# Reading an antibody interface with a phage structural protein

The target is a virion structural protein from an unclassified Caudoviricetes phage, or possibly one domain of it: MSWILATIVSTGAIGELPVVKEEEVSVSSIEVCRAIIDQHSSLYTRNNWNISYHRGDNSELHVINTNRTTKIIFVCKEKK

The starting binder is an antibody Fv: VH: DVQLQESGPSLVKPSQTLSLTCSVTGDSITSDGWSWIRKFPGNRLEYMGYVDTNGDTYYNPSLKSRISITRDTSKNQYYLDLNSVTTEDTATYYCANVFLDYWGQGTLVTVSA VL: DIVLTQSPATLSVTPGNSVSLSCRASQSVSSLLHWYQQKSHESPRLLIKYASIRVSGIPSRFRGRGRGTRFRLSINSVETEDFGMYFCQQDLFFPYTFGGGTKLEIK

Predicted complex (target, then binder):
């Protein structure tokens, strides 16, 4: 079984329809995927982004910048 | 394990403010975002709004000007205030985390004269 | 707002048979579509997140698929405990929205 780190980026000015970009990258294991998410969590926290993430398994992370123009979603998915 | 419990009145009169408390145990409320959801008679669910980890709020435009979500980090609680209620606000109210994988048990609030 | 349209509204099935529930979004929600089960007098229970990821403890007979605007929840060999309401939900665009639900009931 292989794993995917999915990254979904939503960007747009306030009051406009956002542009959504998606990327999937193969990763060797769920543990590698979680480690990457942990690195992102630390980075965005240090840069004062608003953070929400799924506690307990660290398999997903949502971050929103302070002016709310960018939302980034990181999620670990098992490839079937 | 994270647990959520709603509390507040079960009966509110029209034009009054509906006020609910969600008590969170098993984690700090600053480590996640926290939401209010309601289910109307007839099984329609509505996402009312949430407060994020920084304390910023996001409200459904259908409720803007009537809704307020606040939190008290020292009590590990967050709150819903819904102003100027009508009978159409009768619903079961749930607290949940922003990802909706932890839910309270729900509390029925009836708005009636 | 993103409208999620679930069909059918009611699905009658004999236990042991398989079913498929539909959720259609008014515009693309990418993979940010989640499925919930709600039985009478209970809180909603998350079954599938991100269109296809089963939550821990959810039986393998539940399977989600889809991307963009069209999503399905399949239940292989329905068991008696599966009867109840099923909702889809999107959290890409605020306000987050739910579908109108599908009631799964015994035939």
């Amino acid at each position: 079984m292989s794993w995917i780190l999915a990254t979904i980026v939503s960007t747009g000015a306030i009051g406009e329809l956002p542009v959504v970009k998606e990327e999937e990258v193969s990763v060797s294991s769920i543990e590698v995927c979680r480690a990457i998410i942990d690195q992102h969590s630390s980075l965005y926290t240090r840069n004062n982004w608003n953070i929400s993430y799924h506690r307990g398994d660290n398999s997903e992370l949502h971050v929103i910048n302070t002016n709310r123009t960018t939302k980034i979603i990181f999620v670990c998915k098992e490839k079937k | 394990d994270v647990q959520l419990q709603e509390s507040g009145p079960s009966l509110v009169k029209p034009s009054q403010t509906l006020s609910l408390t969600c008590s969170v145990t098993g984690d700090s409320i600053t480590s996640d975002g926290w939401s209010w959801i309601r289910k109307f008679p007839g099984n329609r669910l509505e996402y009312m709004g949430y407060v994020d980890t920084n304390g910023d709020t996001y409200y459904n435009p259908s409720l803007k000007s009537r809704i307020s979500i606040t939190r008290d980090t020292s009590k590990n609680q967050y709150y819903l205030d819904l102003n100027s209620v009508t009978t159409e606000d009768t619903a079961t109210y749930y607290c949940a985390n922003v990802f909706l994988d932890y839910w309270g048990q729900g509390t029925l609030v009836t708005v009636s004269a | 707002d993103i409208v999620l349209t679930q069909s059918p509204a009611t699905l009658s099935v004999t236990p042991g048979n398989s079913v498929s529930l539909s959720c259609r979004a008014s515009q693309s929600v990418s993979s940010l579509l989640h499925w919930y089960q709600q039985k009478s007098h209970e809180s909603p229970r998350l079954l599938i997140k991100y269109a296809s990821i089963r939550v821990s403890g959810i039986p393998s007979r539940f399977r989600g698929r889809g991307r963009g605007t069209r999503f399905r929840l399949s239940i292989n060999s329905v068991e008696t405990e599966d009867f109840g309401m099923y909702f889809c939900q999107q959290d890409l665009f605020f306000p987050y929205t739910f579908g109108g639900g599908t009631k799964l009931e015994i035939k």

The site is mostly strands, with hydrophobic residues such as I8, V20, I73 and V75 among charged ones such as E22, R55, E60 and K71. Loops contribute P18 and R68. At the start, the heavy chain covers the stretch from N50 to R55 and reaches H62 and R68, while the light chain meets the hydrophobic residues and both glutamates.

Numbering is sequential along each chain, and residues without a heavy-chain or light-chain label belong to the target. All structures and binding effects here are computed, not measured. Each design is compared with the reference, the best design up to that point.

## 1. Light-chain Y96D

Q: What happens when an aspartate replaces this CDR-L3 tyrosine?

A: Computed binding goes down. The tyrosine hydrogen-bonds to K71, and an aspartate might seem a natural partner for lysine, though it has much less reach. The variant gives no reliable pose, so its contacts cannot tell us the cause. The starting design remains the reference.

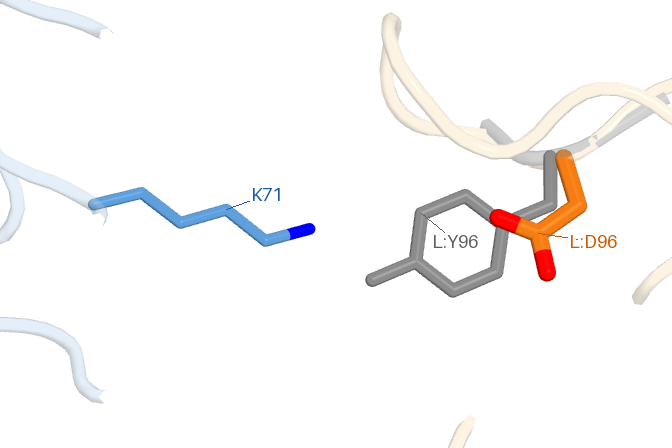
Light-chain Y96D, laid onto the earlier pose near K71, with the old side chain gray, the new one orange and target residues blue. Here and below, any dashes link polar atoms that lie close in one sampled model; the text follows the consensus of the predictions, so the two can differ.

## 2. Heavy-chain F99Y/light-chain R54G

Q: How does the binder fare with a hydroxyl added in CDR-H3 and an arginine removed from CDR-L2?

A: It comes out ahead in the prediction and becomes the reference. Heavy-chain F99 lies against S52, Y53, H54, E60 and H62. The tyrosine stays against both histidines and hydrogen-bonds to S52, plausibly suiting this polar surface. Light-chain position 54 has no lasting contact before or after.

The pose also shifts: heavy-chain D52 gains a salt bridge to R68, and heavy-chain T53 leaves I51. Neither substitution can take sole credit.

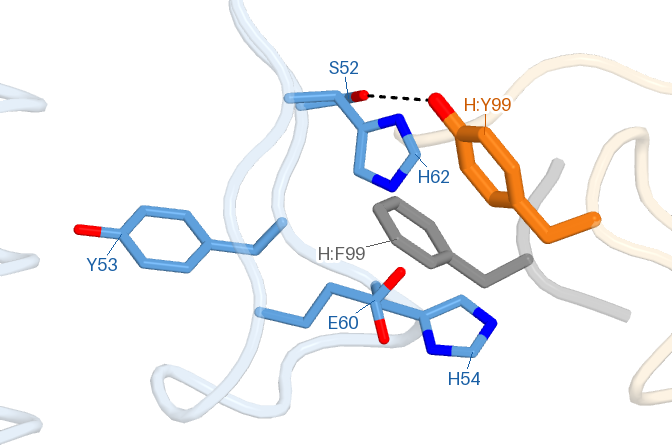
Heavy-chain F99Y with target S52, Y53, H54, E60 and H62.

## 3. Light-chain F93M

Q: What does a flexible methionine do in place of this CDR-L3 ring?

A: It is expected to enhance affinity, and it is carried forward. The phenylalanine spans G15 through P18, whereas methionine touches only E16 and L17. Heavy-chain Y58 and light-chain F94 now reach I14, although heavy-chain D27 loses its salt bridge to R55. A slimmer side chain may let the neighbours settle against the target.

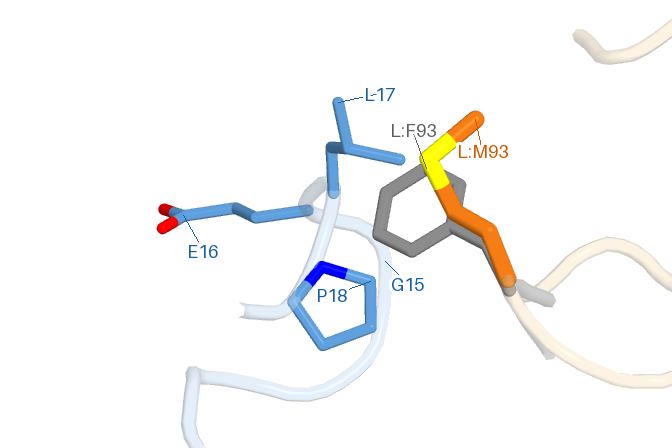
Light-chain F93M beside target G15, E16, L17 and P18.

## 4. Light-chain F94Y

Q: And if the next CDR-L3 residue gains a hydroxyl?

A: The design is inferior by the computed score. Phenylalanine rests on I14, but tyrosine finds no stable contact, and light-chain Y50 loses V75. A polar tip may be a poor match for the isoleucine. The reference keeps phenylalanine.

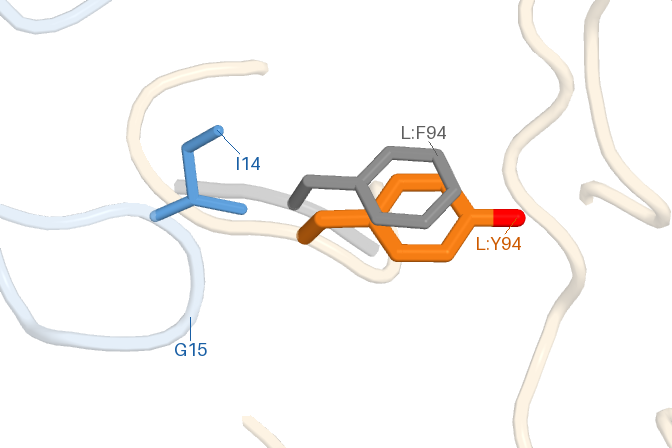
Light-chain F94Y near target I14 and G15.

## 5. Heavy-chain Y99F/light-chain S30G

Q: What follows from restoring the CDR-H3 phenylalanine while trimming a CDR-L1 serine to glycine?

A: Predicted binding falls, and both are dropped. In the current reference, heavy-chain Y99 hydrogen-bonds to H62 and, through its backbone, to R55. Phenylalanine packs broadly but makes neither bond. Light-chain S30 touches V20 and hydrogen-bonds to E22, which glycine only grazes. Either loss could be responsible.

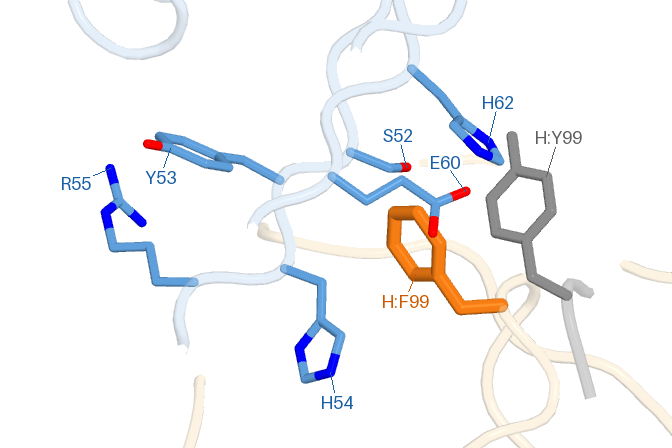
Heavy-chain Y99F among target S52, Y53, H54, R55, E60 and H62.

## 6. Light-chain L32F

Q: How does a larger hydrophobic residue fare in CDR-L1?

A: Computed binding drops sharply, so leucine stays. Leucine sits against I8, while phenylalanine reaches I8, V20 and I73. The longer contact list does not explain the loss. Perhaps the rigid ring is too bulky to seat comfortably.

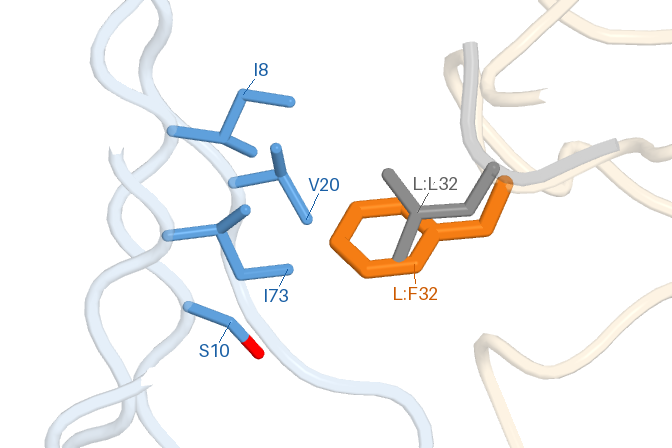
Light-chain L32F with target I8, S10, V20 and I73.

## 7. Heavy-chain D52M

Q: What comes of exchanging this CDR-H2 aspartate for methionine?

A: The design comes out behind in the prediction and is set aside. Aspartate forms a salt bridge with R68. Methionine can lie along the arginine but cannot balance its charge, a likely reason for the loss. Light-chain F94 also leaves I14.

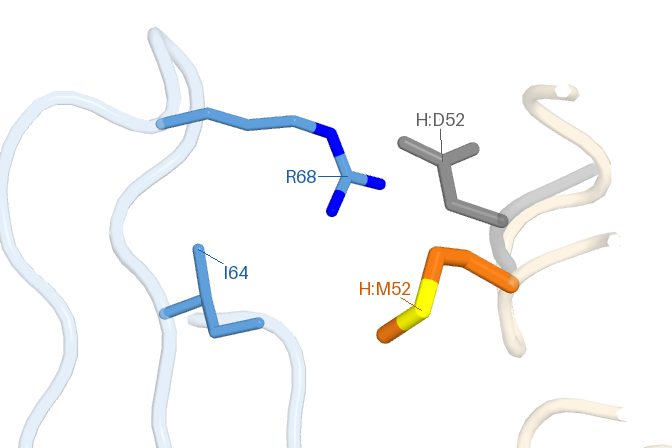
Heavy-chain D52M near target I64 and R68.

## 8. Heavy-chain D32P/N54A

Q: What about proline in CDR-H1 together with alanine in CDR-H2?

A: Computed binding is about level, and the reference stands. Heavy-chain D32 has no persistent contact by now, and proline adds one with S52. Heavy-chain N54 only brushes N50 and R68, and alanine still brushes R68. These positions may contribute little here, or their effects may cancel.

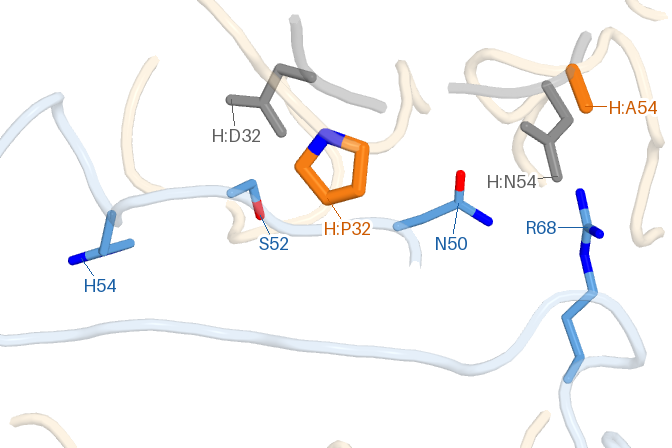
Heavy-chain D32P/N54A with target N50, S52, H54 and R68.

## 9. Heavy-chain D52N/light-chain Y96F

Q: How do two conservative substitutions, in CDR-H2 and CDR-L3, play out?

A: They are expected to reduce affinity greatly, and neither is kept. Asparagine has the shape of aspartate without its charge, and the R68 salt bridge fades to a faint touch. Light-chain Y96 only skims K71, and phenylalanine loses even that. Heavy-chain Y58 and light-chain F94 also let go of I14. Together with design 7, this suggests that the charge matters, though the tyrosine may share the effect.

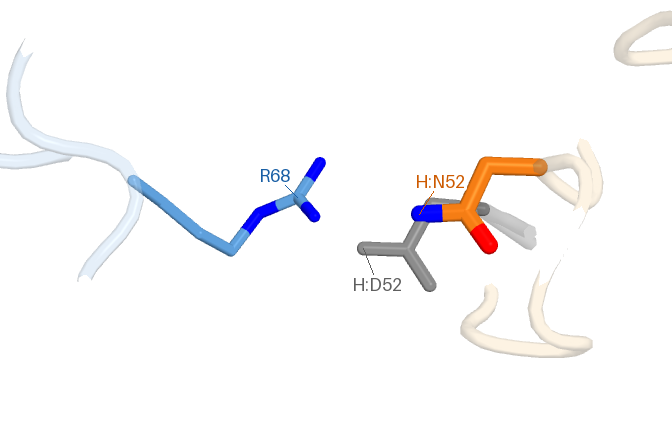
Heavy-chain D52N beside target R68.

## 10. Light-chain M93N

Q: What happens with a short, polar asparagine at this CDR-L3 position?

A: Computed binding goes down, so the reference retains methionine. Asparagine keeps the contact with L17 but gives up E16, and light-chain F94 slips off I14. In this setting, the shorter side chain may support the loop less well.

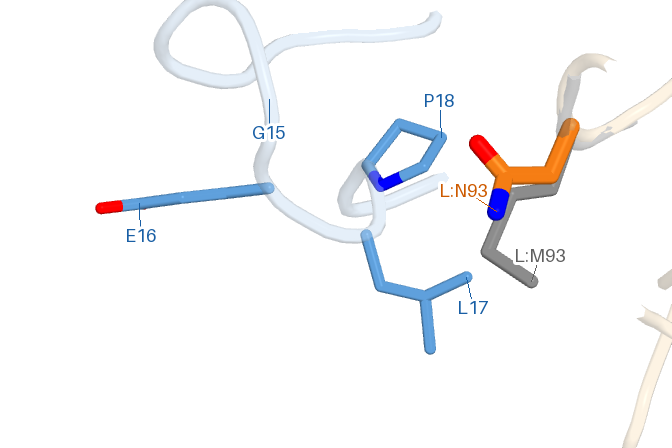
Light-chain M93N beside target G15, E16, L17 and P18.

## 11. Light-chain F94R

Q: How does a positive charge fare in CDR-L3?

A: This design is inferior by the computed score and is discarded. Arginine gives up the phenylalanine's contact with I14 and lies close to R68, where like charges probably repel. Heavy-chain Y58 loses I14 too. Both replacements tried here are more polar than phenylalanine, and both lose that packing.

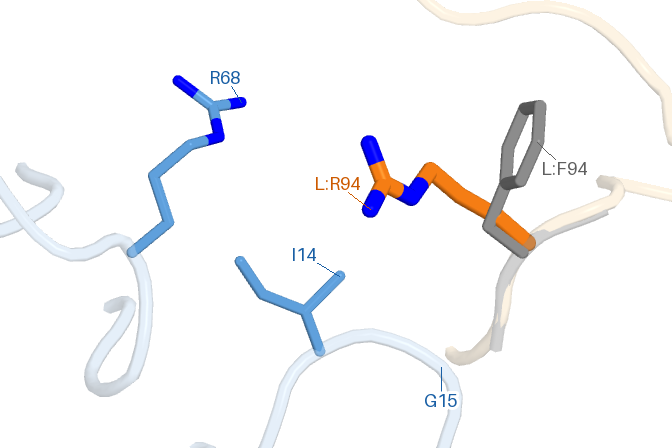
Light-chain F94R with target I14, G15 and R68.

## 12. Light-chain S31T/H34L

Q: What results from placing threonine and leucine in CDR-L1?

A: The pair comes out far behind in the prediction and is not adopted. Light-chain S31 hydrogen-bonds to E22 through both side chain and backbone. Threonine keeps the backbone bond but otherwise just leans on the glutamate. Light-chain position 34 has no regular target contact in either form, though it could shape neighbouring loops. The lost bond may explain only part of the drop.

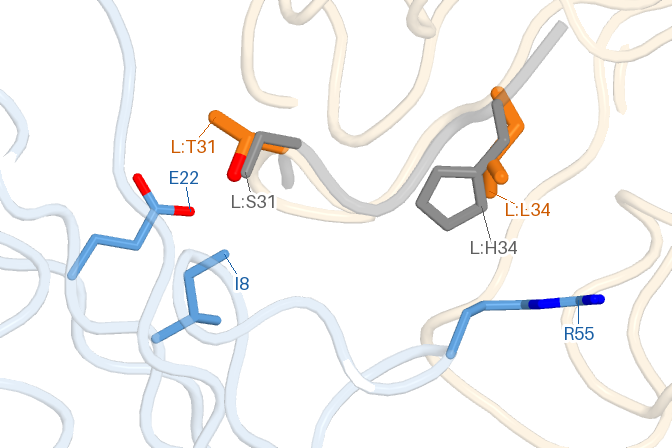
Light-chain S31T/H34L with target I8, E22 and R55.

## 13. Heavy-chain Y58D/light-chain M93N

Q: What if the CDR-L3 asparagine is paired with an aspartate in CDR-H2?

A: Computed binding goes up, and this becomes the reference. Heavy-chain Y58 packs against I14 and hydrogen-bonds to R68, while aspartate hardly reaches R68. The asparagine touches L17 and P18 in place of E16 and L17, and light-chain F94 leaves I14.

Design 10 had the asparagine alone and fell behind, so heavy-chain Y58D makes the difference in this background. The contacts do not show why, though extra negative charge near R68 may help. Packing on I14 is apparently dispensable.

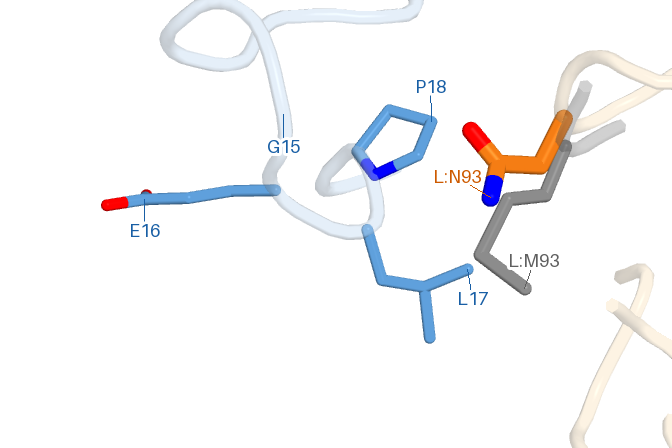
Light-chain M93N, as modelled in this pair, beside target G15, E16, L17 and P18.

## 14. Heavy-chain Y99F/light-chain L92F

Q: What do phenylalanines in both CDR-H3 and CDR-L3 bring?

A: Predicted binding falls steeply, and the reference is unchanged. Heavy-chain F99 touches H54 and H62 but lacks the tyrosine's hydrogen bonds to R55 and H62. Light-chain L92 rests on P18, whereas phenylalanine moves to V20 and makes a backbone bond to K71. Light-chain L32 also loses I8. Both designs reverting the tyrosine fall behind, but each includes another substitution.

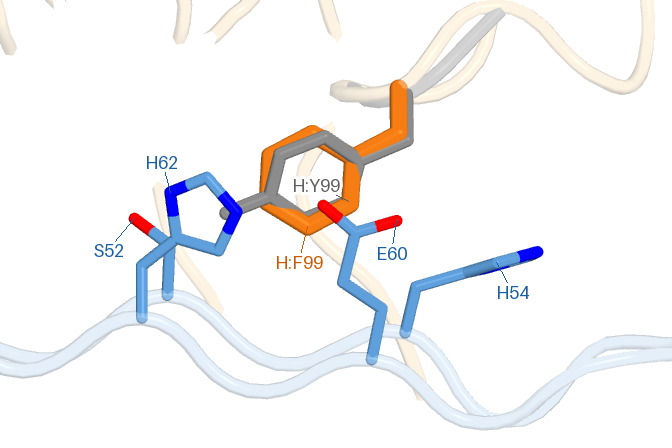
Heavy-chain Y99F with target S52, H54, E60 and H62, the old binder laid onto the new pose.

## 15. Light-chain I53Q

Q: How does glutamine compare with isoleucine in CDR-L2?

A: It is far inferior by the computed score, so isoleucine remains. Isoleucine packs against V75 and K77, whose long side chain is largely hydrocarbon. Glutamine makes only glancing contact with K77 and E78. The pose shifts, and heavy-chain Y99 loses R55, suggesting that this hydrophobic contact helps position the whole Fv.

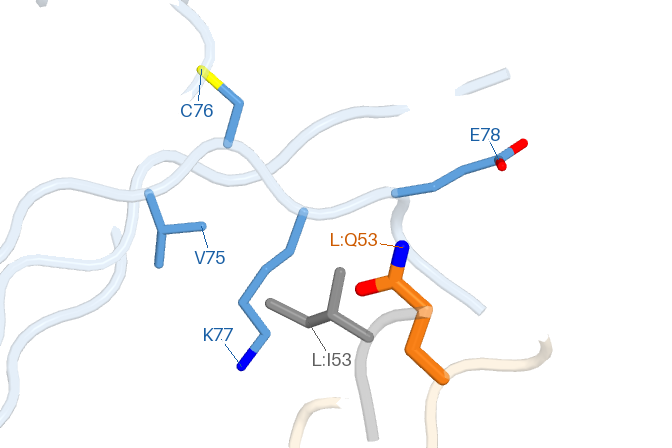
Light-chain I53Q near target V75, C76, K77 and E78.

## 16. Heavy-chain T53S/light-chain L32F

Q: What happens when a smaller CDR-H2 residue accompanies the CDR-L1 phenylalanine?

A: A large loss of affinity is expected, and both are rejected. Heavy-chain T53 lies against target Y53, and serine trades that for a hydrogen bond to N50. Phenylalanine adds I73 to the leucine's I8 contact, while light-chain Y50 loses V75. The phenylalanine alone was costly in design 6, so it is the likelier cause.

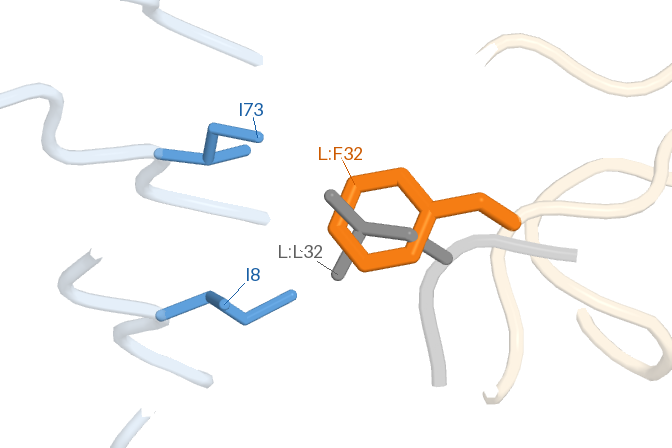
Light-chain L32F with target I8 and I73.

## 17. Heavy-chain V98Q/light-chain S31R

Q: How do longer, polar side chains fare in CDR-H3 and CDR-L1?

A: Computed binding goes down heavily, leaving the reference in place. Heavy-chain V98 packs against target Y53, and glutamine loses that contact. Arginine replaces the serine's hydrogen bond to E22 with salt bridges to E22 and E24, but also approaches the positive K77. Lost packing, repulsion or both may outweigh the new bridges.

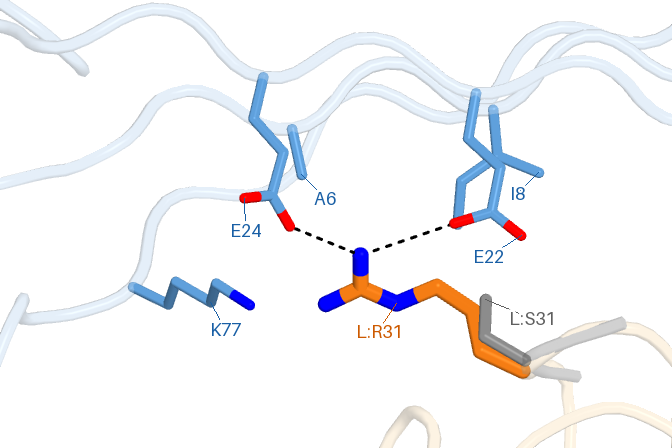
Light-chain S31R among target A6, I8, E22, E24 and K77.

## 18. Light-chain I53T

Q: What does threonine, branched like isoleucine, do at this CDR-L2 position?

A: It comes out far behind in the prediction and is not kept. Smaller and more polar, it loses V75 and scarcely meets K77. Heavy-chain Y99 again loses R55, as it does with glutamine. Branching alone seems insufficient without the hydrophobic bulk.

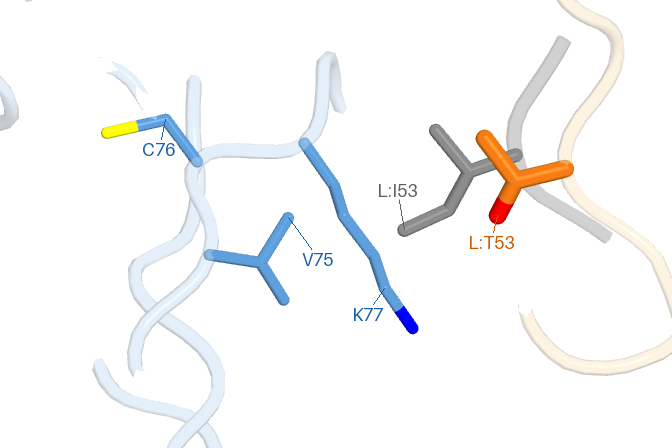
Light-chain I53T near target V75, C76 and K77.

## What the target wants

Design 13 is the best overall, with a confidently modelled interface and predicted binding far above the start. It carries heavy-chain Y58D/F99Y and light-chain R54G/F93N.

Its sequence is: VH: DVQLQESGPSLVKPSQTLSLTCSVTGDSITSDGWSWIRKFPGNRLEYMGYVDTNGDTDYNPSLKSRISITRDTSKNQYYLDLNSVTTEDTATYYCANVYLDYWGQGTLVTVSA VL: DIVLTQSPATLSVTPGNSVSLSCRASQSVSSLLHWYQQKSHESPRLLIKYASIGVSGIPSRFRGRGRGTRFRLSINSVETEDFGMYFCQQDLNFPYTFGGGTKLEIK

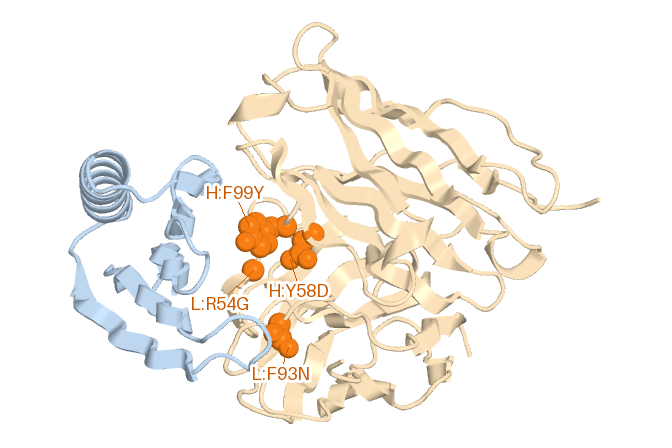
The final complex, with the target pale blue, the binder pale orange and side chains that differ from the start as orange spheres.

The predictions favor medium-sized aliphatic residues on the hydrophobic strands: light-chain I53 against V75 and K77, and light-chain L32 against I8. They also favor an acid at heavy-chain 52 facing R68, with another at heavy-chain 58 when light-chain 93 is asparagine. Paired substitutions give less direct support for heavy-chain Y99 at R55 and H62, and for the small hydroxyls of light-chain S30 and S31 at E22.

Several untested residues also carry the modelled interface. Light-chain Y50 packs against I8, I73 and V75 and hydrogen-bonds to R55, E60 and H62. Salt bridges join light-chain K49 to E60, light-chain R67 to E22 and heavy-chain D101 to R55.

The predictions argue against polar residues at light-chain 53, phenylalanine at light-chain 32, a neutral residue at heavy-chain 52 and positive charge beside R68. Extra contacts do not guarantee better computed binding, and a substitution that falls behind alone can belong to a pair that comes out ahead.